Biochemist: The target is the HTH-type transcriptional regulator MhqR from Clostridium magnum.

Target sequence: MNNEKAYELIKELMLVFKLLNRKVSHKIDCKKVNMTSIMILKQLSTGGQKTLTEISESLGLPNSTASVLVDKLVKQGMLTRVRDVDDRRKVLICITDKAMELEEKISGEFTEYLKELINPATDEEVETIFKGLETLTKVIENGDQMK

Starting minibinder: EDRIERLERALRRLSSALRRLVDRLEERRRRRGGGEDDEEEEELISALARLAPHVSRVADFLALASR

Predicted complex (target, then binder):
Amino acid sequence: MNNEKAYELIKELMLVFKLLNRKVSHKIDCKKVNMTSIMILKQLSTGGQKTLTEISESLGLPNSTASVLVDKLVKQGMLTRVRDVDDRRKVLICITDKAMELEEKISGEFTEYLKELINPATDEEVETIFKGLETLTKVIENGDQMK
Amino acid sequence: EDRIERLERALRRLSSALRRLVDRLEERRRRRGGGEDDEEEEELISALARLAPHVSRVADFLALASR
């Protein structure tokens, strides 16, 4: 693949994913909560109480980034810190009822948005998109093997 | 639903593949050193490096819906 065609392909992919990110970010921005914060809330809503390290590892975040976001969410009344009953040196992060309701509302609204975006596509169009993504991934993996 | 979960998995695989490619291209560039040809390669590497987080971010949004 020559560099001109490769750059053109990357440019088109960037446009598509930027468009998707813009559409989805608009839905999140209306709630005035960033995406990573919502993911922390969902982790705790579905997975129960966790340490900061468990949150950071589960989401692939630097520990310092997770710490800053958890502190902010605690100040906003979305999370609390409690000491573990069995090990007082262990601090658990807990979601509040307020945050659980917010997370469920955001996730539900987002699910409905995605269904509306995707539902007009025919089964054939959906398969074309998946085949395209699979092919693109294989092309990239073959380039990964080149020296 | 099923479509959303399939798309999330597909985008996760793509993002992983992009990150691995960027890592290999950056390692190859370090071995070669600098130059004018490296500048064109650096622009391509930078574009790929910017693309991967965009793909991952869309996958993150889909994960919110699938759970």
């Amino acid at each position: 693949m020559n560099n001109e065609k490769a750059y053109e392909l990357i440019k088109e992919l960037m446009l598509v994913f930027k468009l998707l990110n813009r559409k989805v970010s608009h839905k999140i921005d209306c709630k005035k909560v960033n995406m990573t914060s919502i993911m922390i809330l969902k982790q705790l809503s579905t997975g129960g109480q966790k340490t900061l390290t468990e949150i950071s590892e589960s989401l692939g975040l630097p520990n310092s980034t997770a710490s800053v976001l958890v502190d902010k969410l605690v100040k906003q009344g979305m999370l609390t810190r409690v000491r573990d009953v069995d090990d007082r040196r262990k601090v658990l992060i807990c979601i509040t009822d307020k945050a659980m309701e917010l997370e469920e509302k955001i996730s539900g609204e987002f699910t409905e948005y995605l269904k509306e975006l995707i539902n007009p596509a025919t089964d054939e169009e959906v398969e074309t998109i998946f085949k395209g993504l699979e092919t693109l991934t294989k092309v990239i993996e073959n380039g990964d093997q080149m020296k | 639903e099923d479509r959303i979960e399939r798309l999330e998995r597909a985008l996760r695989r793509l993002s992983s593949a992009l990150r691995r490619l960027v890592d290999r291209l950056e390692e190859r560039r370090r071995r070669r050193g600098g130059g004018e040809d490296d500048e064109e390669e650096e622009e391509l590497i930078s574009a790929l490096a910017r693309l991967a987080p965009h793909v991952s971010r869309v996958a993150d949004f889909l994960a919110l819906a699938s759970r």

Structural biologist: Every structure and outcome we discuss is predicted by a model, not measured.

Biochemist: What happens with R6F, L51M and A65K in the binder?

Structural biologist: That design is far less likely to bind, by the model. Originally, Arg6 forms a salt bridge with the target's Glu127, Leu51 rests against its Leu13 and Met14, and Ala65 meets its Thr111. The changed binder cannot be placed reliably, so no single change can be blamed.

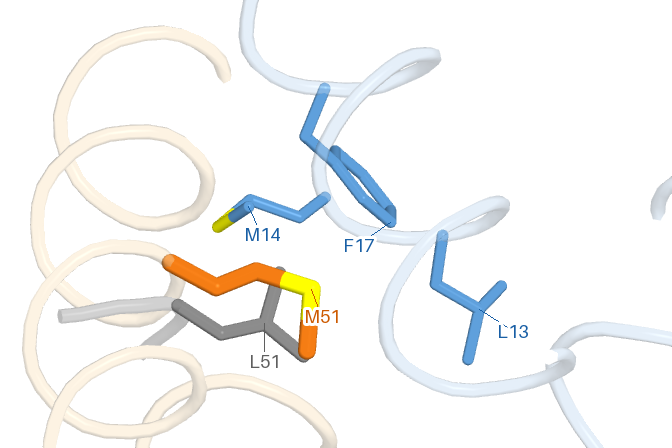
L51M is shown with the old side chain in gray, the new one in orange, and target Leu13, Met14 and Phe17 in blue. Dashes in these pictures mark polar contacts in a single prediction; the text goes by what most predictions agree on, which may be fewer bonds.

Biochemist: And R6I with V58H?

Structural biologist: It is predicted to bind much more weakly, with no dependable binding geometry. Isoleucine cannot keep Arg6's salt bridge, and polar histidine may suit the target's hydrophobic Phe17 and Leu20 less well than Val58 does.

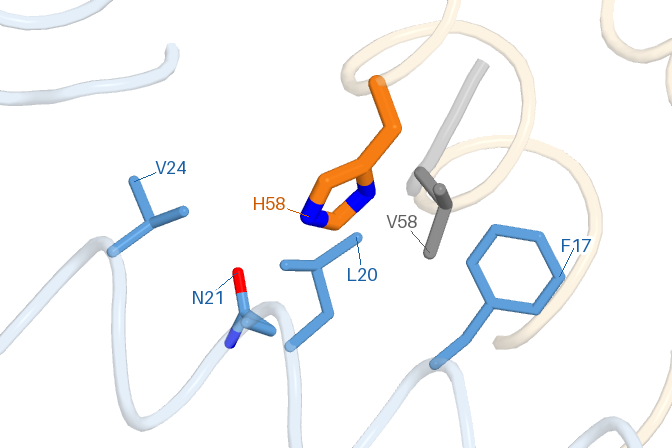
V58H is shown with target Phe17, Leu20, Asn21 and Val24.

Biochemist: What about R3A and R6W?

Structural biologist: They are predicted to destabilize the complex greatly. The new arrangement is uncertain, but these first-helix arginines originally pair with the target's Asp123 and Glu127, so losing complementary charges is a plausible cause.

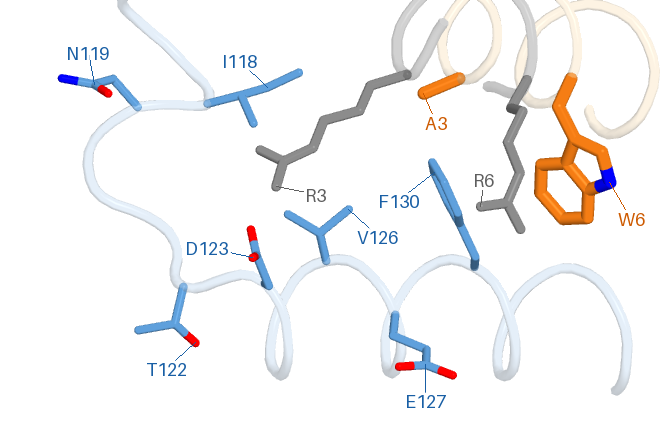
R3A and R6W appear near target Asp123, Val126, Glu127 and Phe130.

Biochemist: How do R57W and A65T fare in the second helix?

Structural biologist: The design is inferior by the score. Trp57 extends beyond arginine's partner, target Asn21, to Val24, Ile28 and Met35, while Thr65 adds target Phe110 and Leu114. However, the binder's His54 and Leu64 lose backbone hydrogen bonds, suggesting that the added bulk disturbs its neighbors.

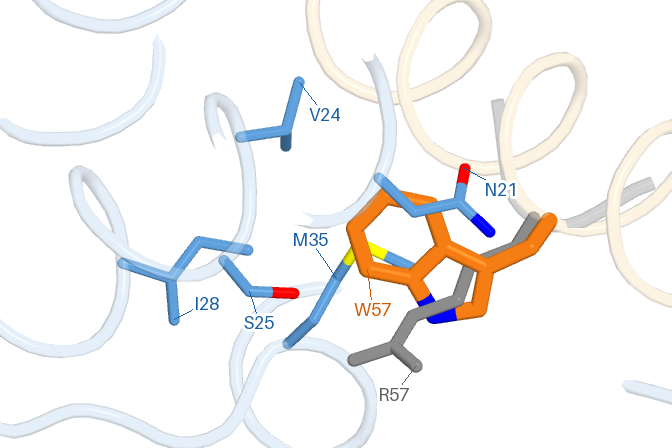
R57W is drawn with target Asn21, Val24, Ile28 and Met35.

Biochemist: Suppose the changes are L48A and L64V.

Structural biologist: The score is about level, so the starting sequence remains the working design. Ala48 nearly loses touch with target Ile10. Val64 gives up target Met39 but gains a backbone hydrogen bond with Ser107. Losses and gains may cancel.

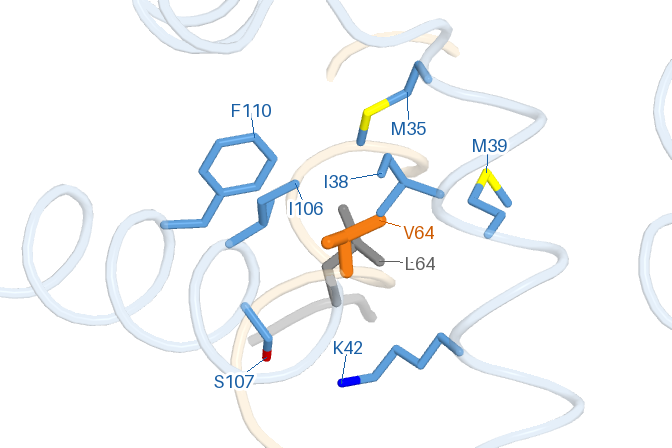
L64V is shown among target Met35, Ile38, Met39, Lys42, Ser107 and Phe110.

Biochemist: What do V58L and A65L do?

Structural biologist: This is expected to be a much weaker binder. Leu58 keeps valine's partners, target Phe17 and Leu20. Leu65 trades alanine's packing and backbone hydrogen bond with target Thr111 for contacts with Ser107, Phe110 and Leu114. Perhaps this end of the helix needs a small residue to sit close.

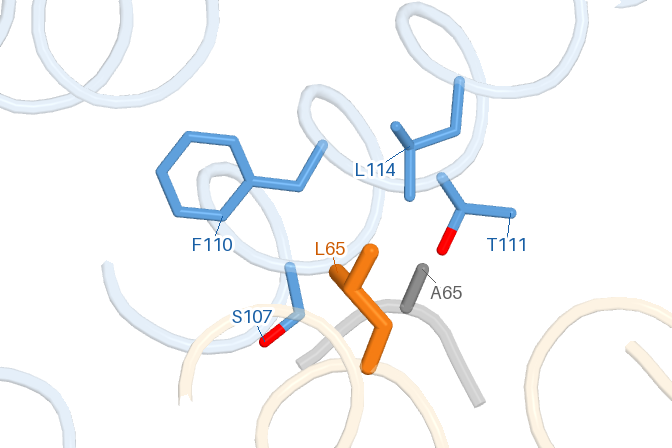
A65L appears beside target Ser107, Phe110, Thr111 and Leu114.

Biochemist: And V58F with F61Y?

Structural biologist: The pair is predicted to stabilize the complex, and this becomes the working design. Phe58 keeps target Phe17 and Leu20, adding Val24 and a backbone hydrogen bond with Asn21. Tyr61 retains phenylalanine's contacts and adds target Ser25. The larger side chains may fill this mostly hydrophobic surface better, though their contributions cannot be separated. Elsewhere, binder Arg13 gains a salt bridge with target Glu141.

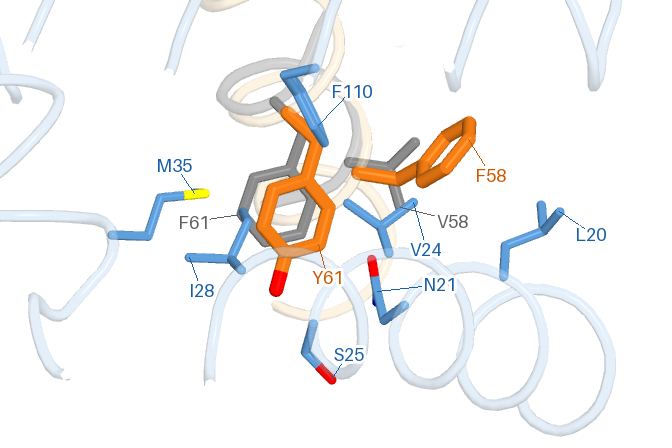
V58F and F61Y are shown with target Leu20, Asn21, Val24, Ser25 and Phe110.

Biochemist: From there, what about R13L and F58Y?

Structural biologist: That design is far inferior by the score. Leu13 forfeits the salt bridge with target Glu141. Tyr58 hydrogen-bonds to target Asn21 and exchanges Val24 for Phe110, and the whole binder shifts. Either the lost charge or the added hydroxyl could be responsible.

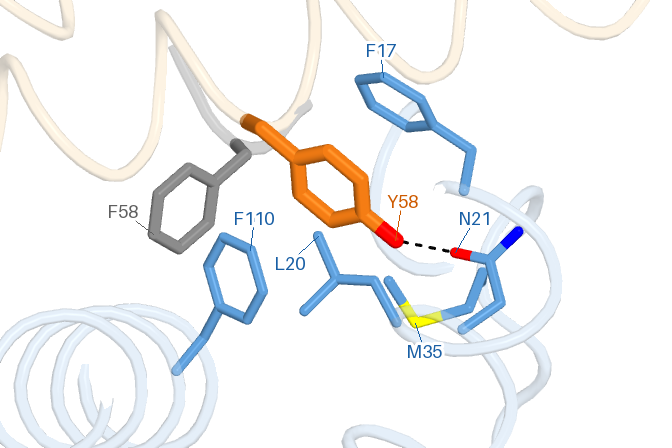
F58Y is shown near target Phe17, Leu20, Asn21 and Phe110, with the old binder overlaid on the new pose.

Biochemist: How about L11K, E40D and Y61L?

Structural biologist: Binding is predicted to be much weaker, and the model finds no convincing placement. Lysine puts a charge where Leu11 meets target Phe17 and Leu133, while Y61L removes a broadly engaged ring. Both seem likelier causes than the change at Glu40, which only grazes target Asn3.

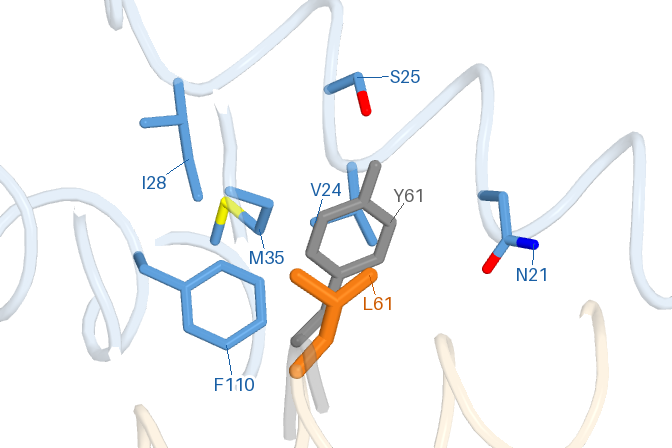
Y61L is drawn with target Asn21, Val24, Ile28, Met35 and Phe110.

Biochemist: What comes of E40S with L64V?

Structural biologist: It is about as likely to bind, by the model, and is not kept. Ser40, like glutamate, hardly reaches target Asn3. Val64 again gains the backbone hydrogen bond with target Ser107, possibly offset by lost packing against Ile38 and Met39.

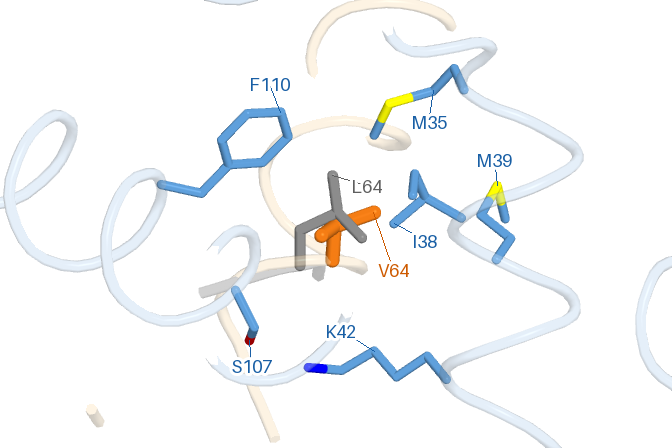
L64V appears with target Met35, Ile38, Met39, Lys42 and Ser107.

Biochemist: And R6D, L14N and D60T?

Structural biologist: Together they are predicted to destabilize the complex severely. Asp6 still touches target Phe130 but cannot pair with the like-charged Glu127. Asn14 hydrogen-bonds to target Thr137, yet replaces leucine with a polar group against Leu136, which may be costly. Thr60 keeps target Met39 and loses Met35.

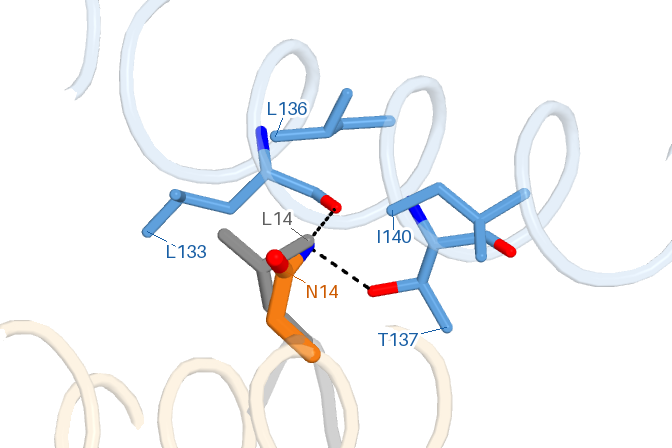
L14N is shown beside target Leu133, Leu136, Thr137 and Ile140.

Biochemist: What is the effect of R13E and R28Q?

Structural biologist: The result is expected to be a weaker binder. Glu13 loses arginine's salt bridge with target Glu141, and Gln28 loses the hydrogen bond to the backbone of target Lys147. Positive charge may suit this end of the target.

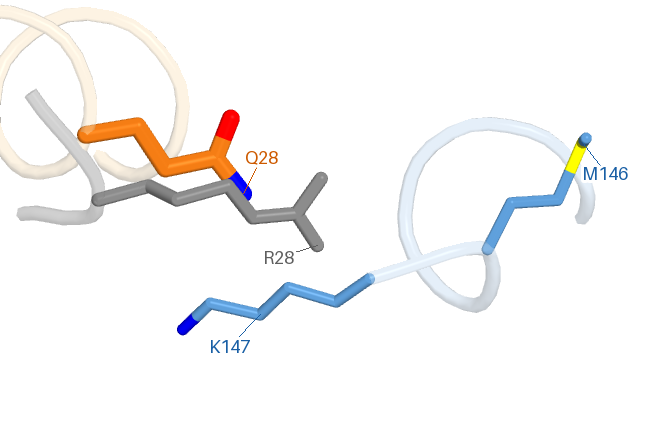
R28Q is drawn with target Met146 and Lys147.

Biochemist: How does R6N with L44F compare?

Structural biologist: It is inferior by the score. Asn6 stays against target Phe130 without the salt bridge to Glu127, while Phe44 keeps target Ala6 and swaps Ile10 for Tyr7. Each design lacking Arg6 so far falls behind, which suggests that its charge matters, though it never changes alone.

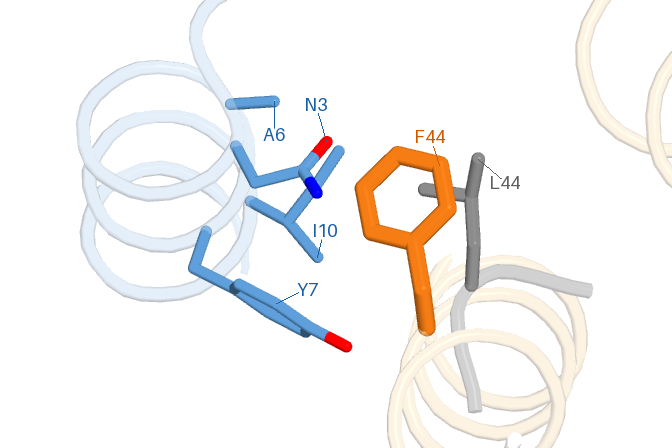
L44F appears near target Asn3, Ala6, Tyr7 and Ile10.

Biochemist: What about L14I and H54F?

Structural biologist: Predicted binding is essentially unchanged, and the working design stands. Ile14 moves from target Leu136 and Thr137 to Leu133, remaining in hydrophobic company. Phe54 keeps histidine's contacts with target Met14, Lys18 and Asn21. Binder Arg13 loses its salt bridge here too, so that pairing appears dispensable in some settings.

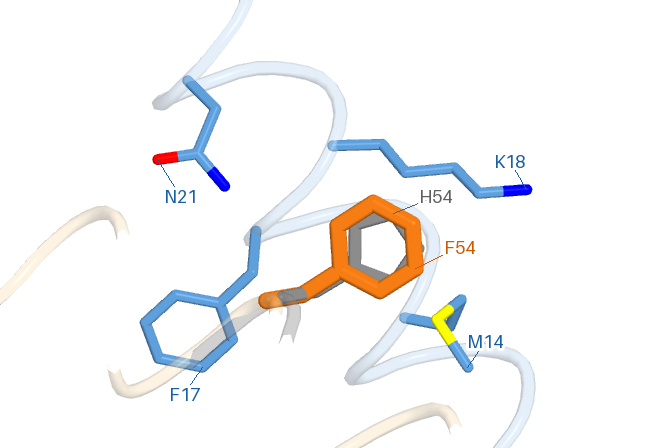
H54F is shown with target Met14, Phe17, Lys18 and Asn21.

Biochemist: And R3L, L48I and L64V?

Structural biologist: This combination is predicted to bind more tightly and becomes the working design. Leu3 gives up arginine's polar bonds to target Ala121 and Asp123, and lies against the hydrophobic Val126 and Phe130. Ile48 keeps target Ile10. Val64 loses target Met39 but adds packing and a backbone hydrogen bond with Ser107. Since the earlier designs with L64V come out level, the gain may lie in the other changes or in the combination.

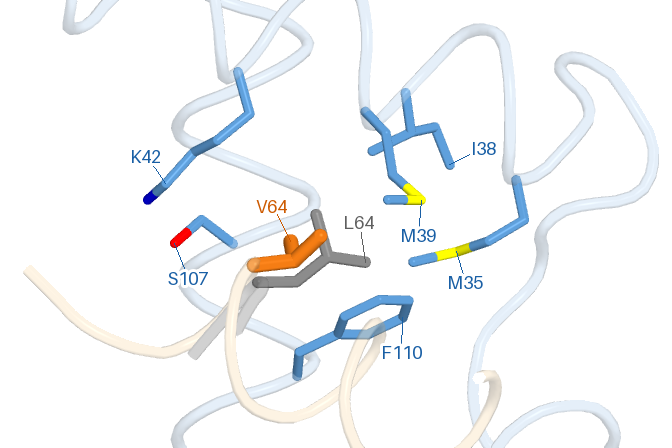
L64V is drawn among target Met35, Ile38, Lys42, Ser107 and Phe110.

Biochemist: What happens with L21E and L62A?

Structural biologist: The design is superior by the score, and both changes are kept. Glu21 touches target Ile140 just as leucine does, while Ala62 largely gives up leucine's contact with target Leu114. These contacts do not explain the gain.

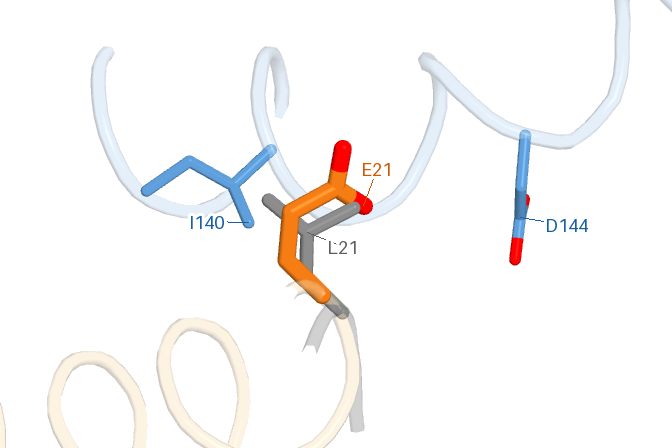
L21E appears beside target Ile140 and Asp144.

Biochemist: Which design comes out best overall?

Structural biologist: That last one, which carries R3L, L21E, L48I, V58F, F61Y, L62A and L64V. It is far superior to the start by the score, and its interface is predicted with confidence.

Final sequence: EDLIERLERALRRLSSALRREVDRLEERRRRRGGGEDDEEEEELISAIARLAPHVSRFADYAAVASR

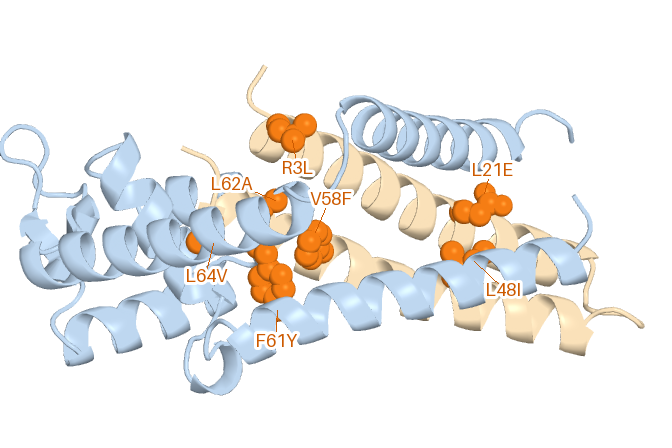
The final complex shows the target in pale blue and the binder in pale orange, with side chains that differ from the start as orange spheres.

Biochemist: So what does this target want from a binder?

Structural biologist: The predictions favor two helices with hydrophobic faces and charged edges, though changes made in groups leave each residue's role an inference. On the first helix, binder leucines 3, 7, 11, 14 and 18 cover target Val126, Phe130, Phe17, Leu136 and Ile140, while Arg6 and Arg20 pair with target Glu127 and Glu141.

On the second, they favor aliphatic side chains at 44, 48 and 51 along the target's Ala6 to Met14, and aromatic ones at 58 and 61 around its Phe17, Val24 and Met35. The binder's compact Val64 and Ala65 sit against target Phe110, with backbone hydrogen bonds to Lys42, Ser107 and Thr111.

The predictions argue against replacing Arg6, putting polar groups at binder positions 11, 14 or 58, or enlarging Ala65. Extra contacts alone do not make a design more likely to bind, by the model.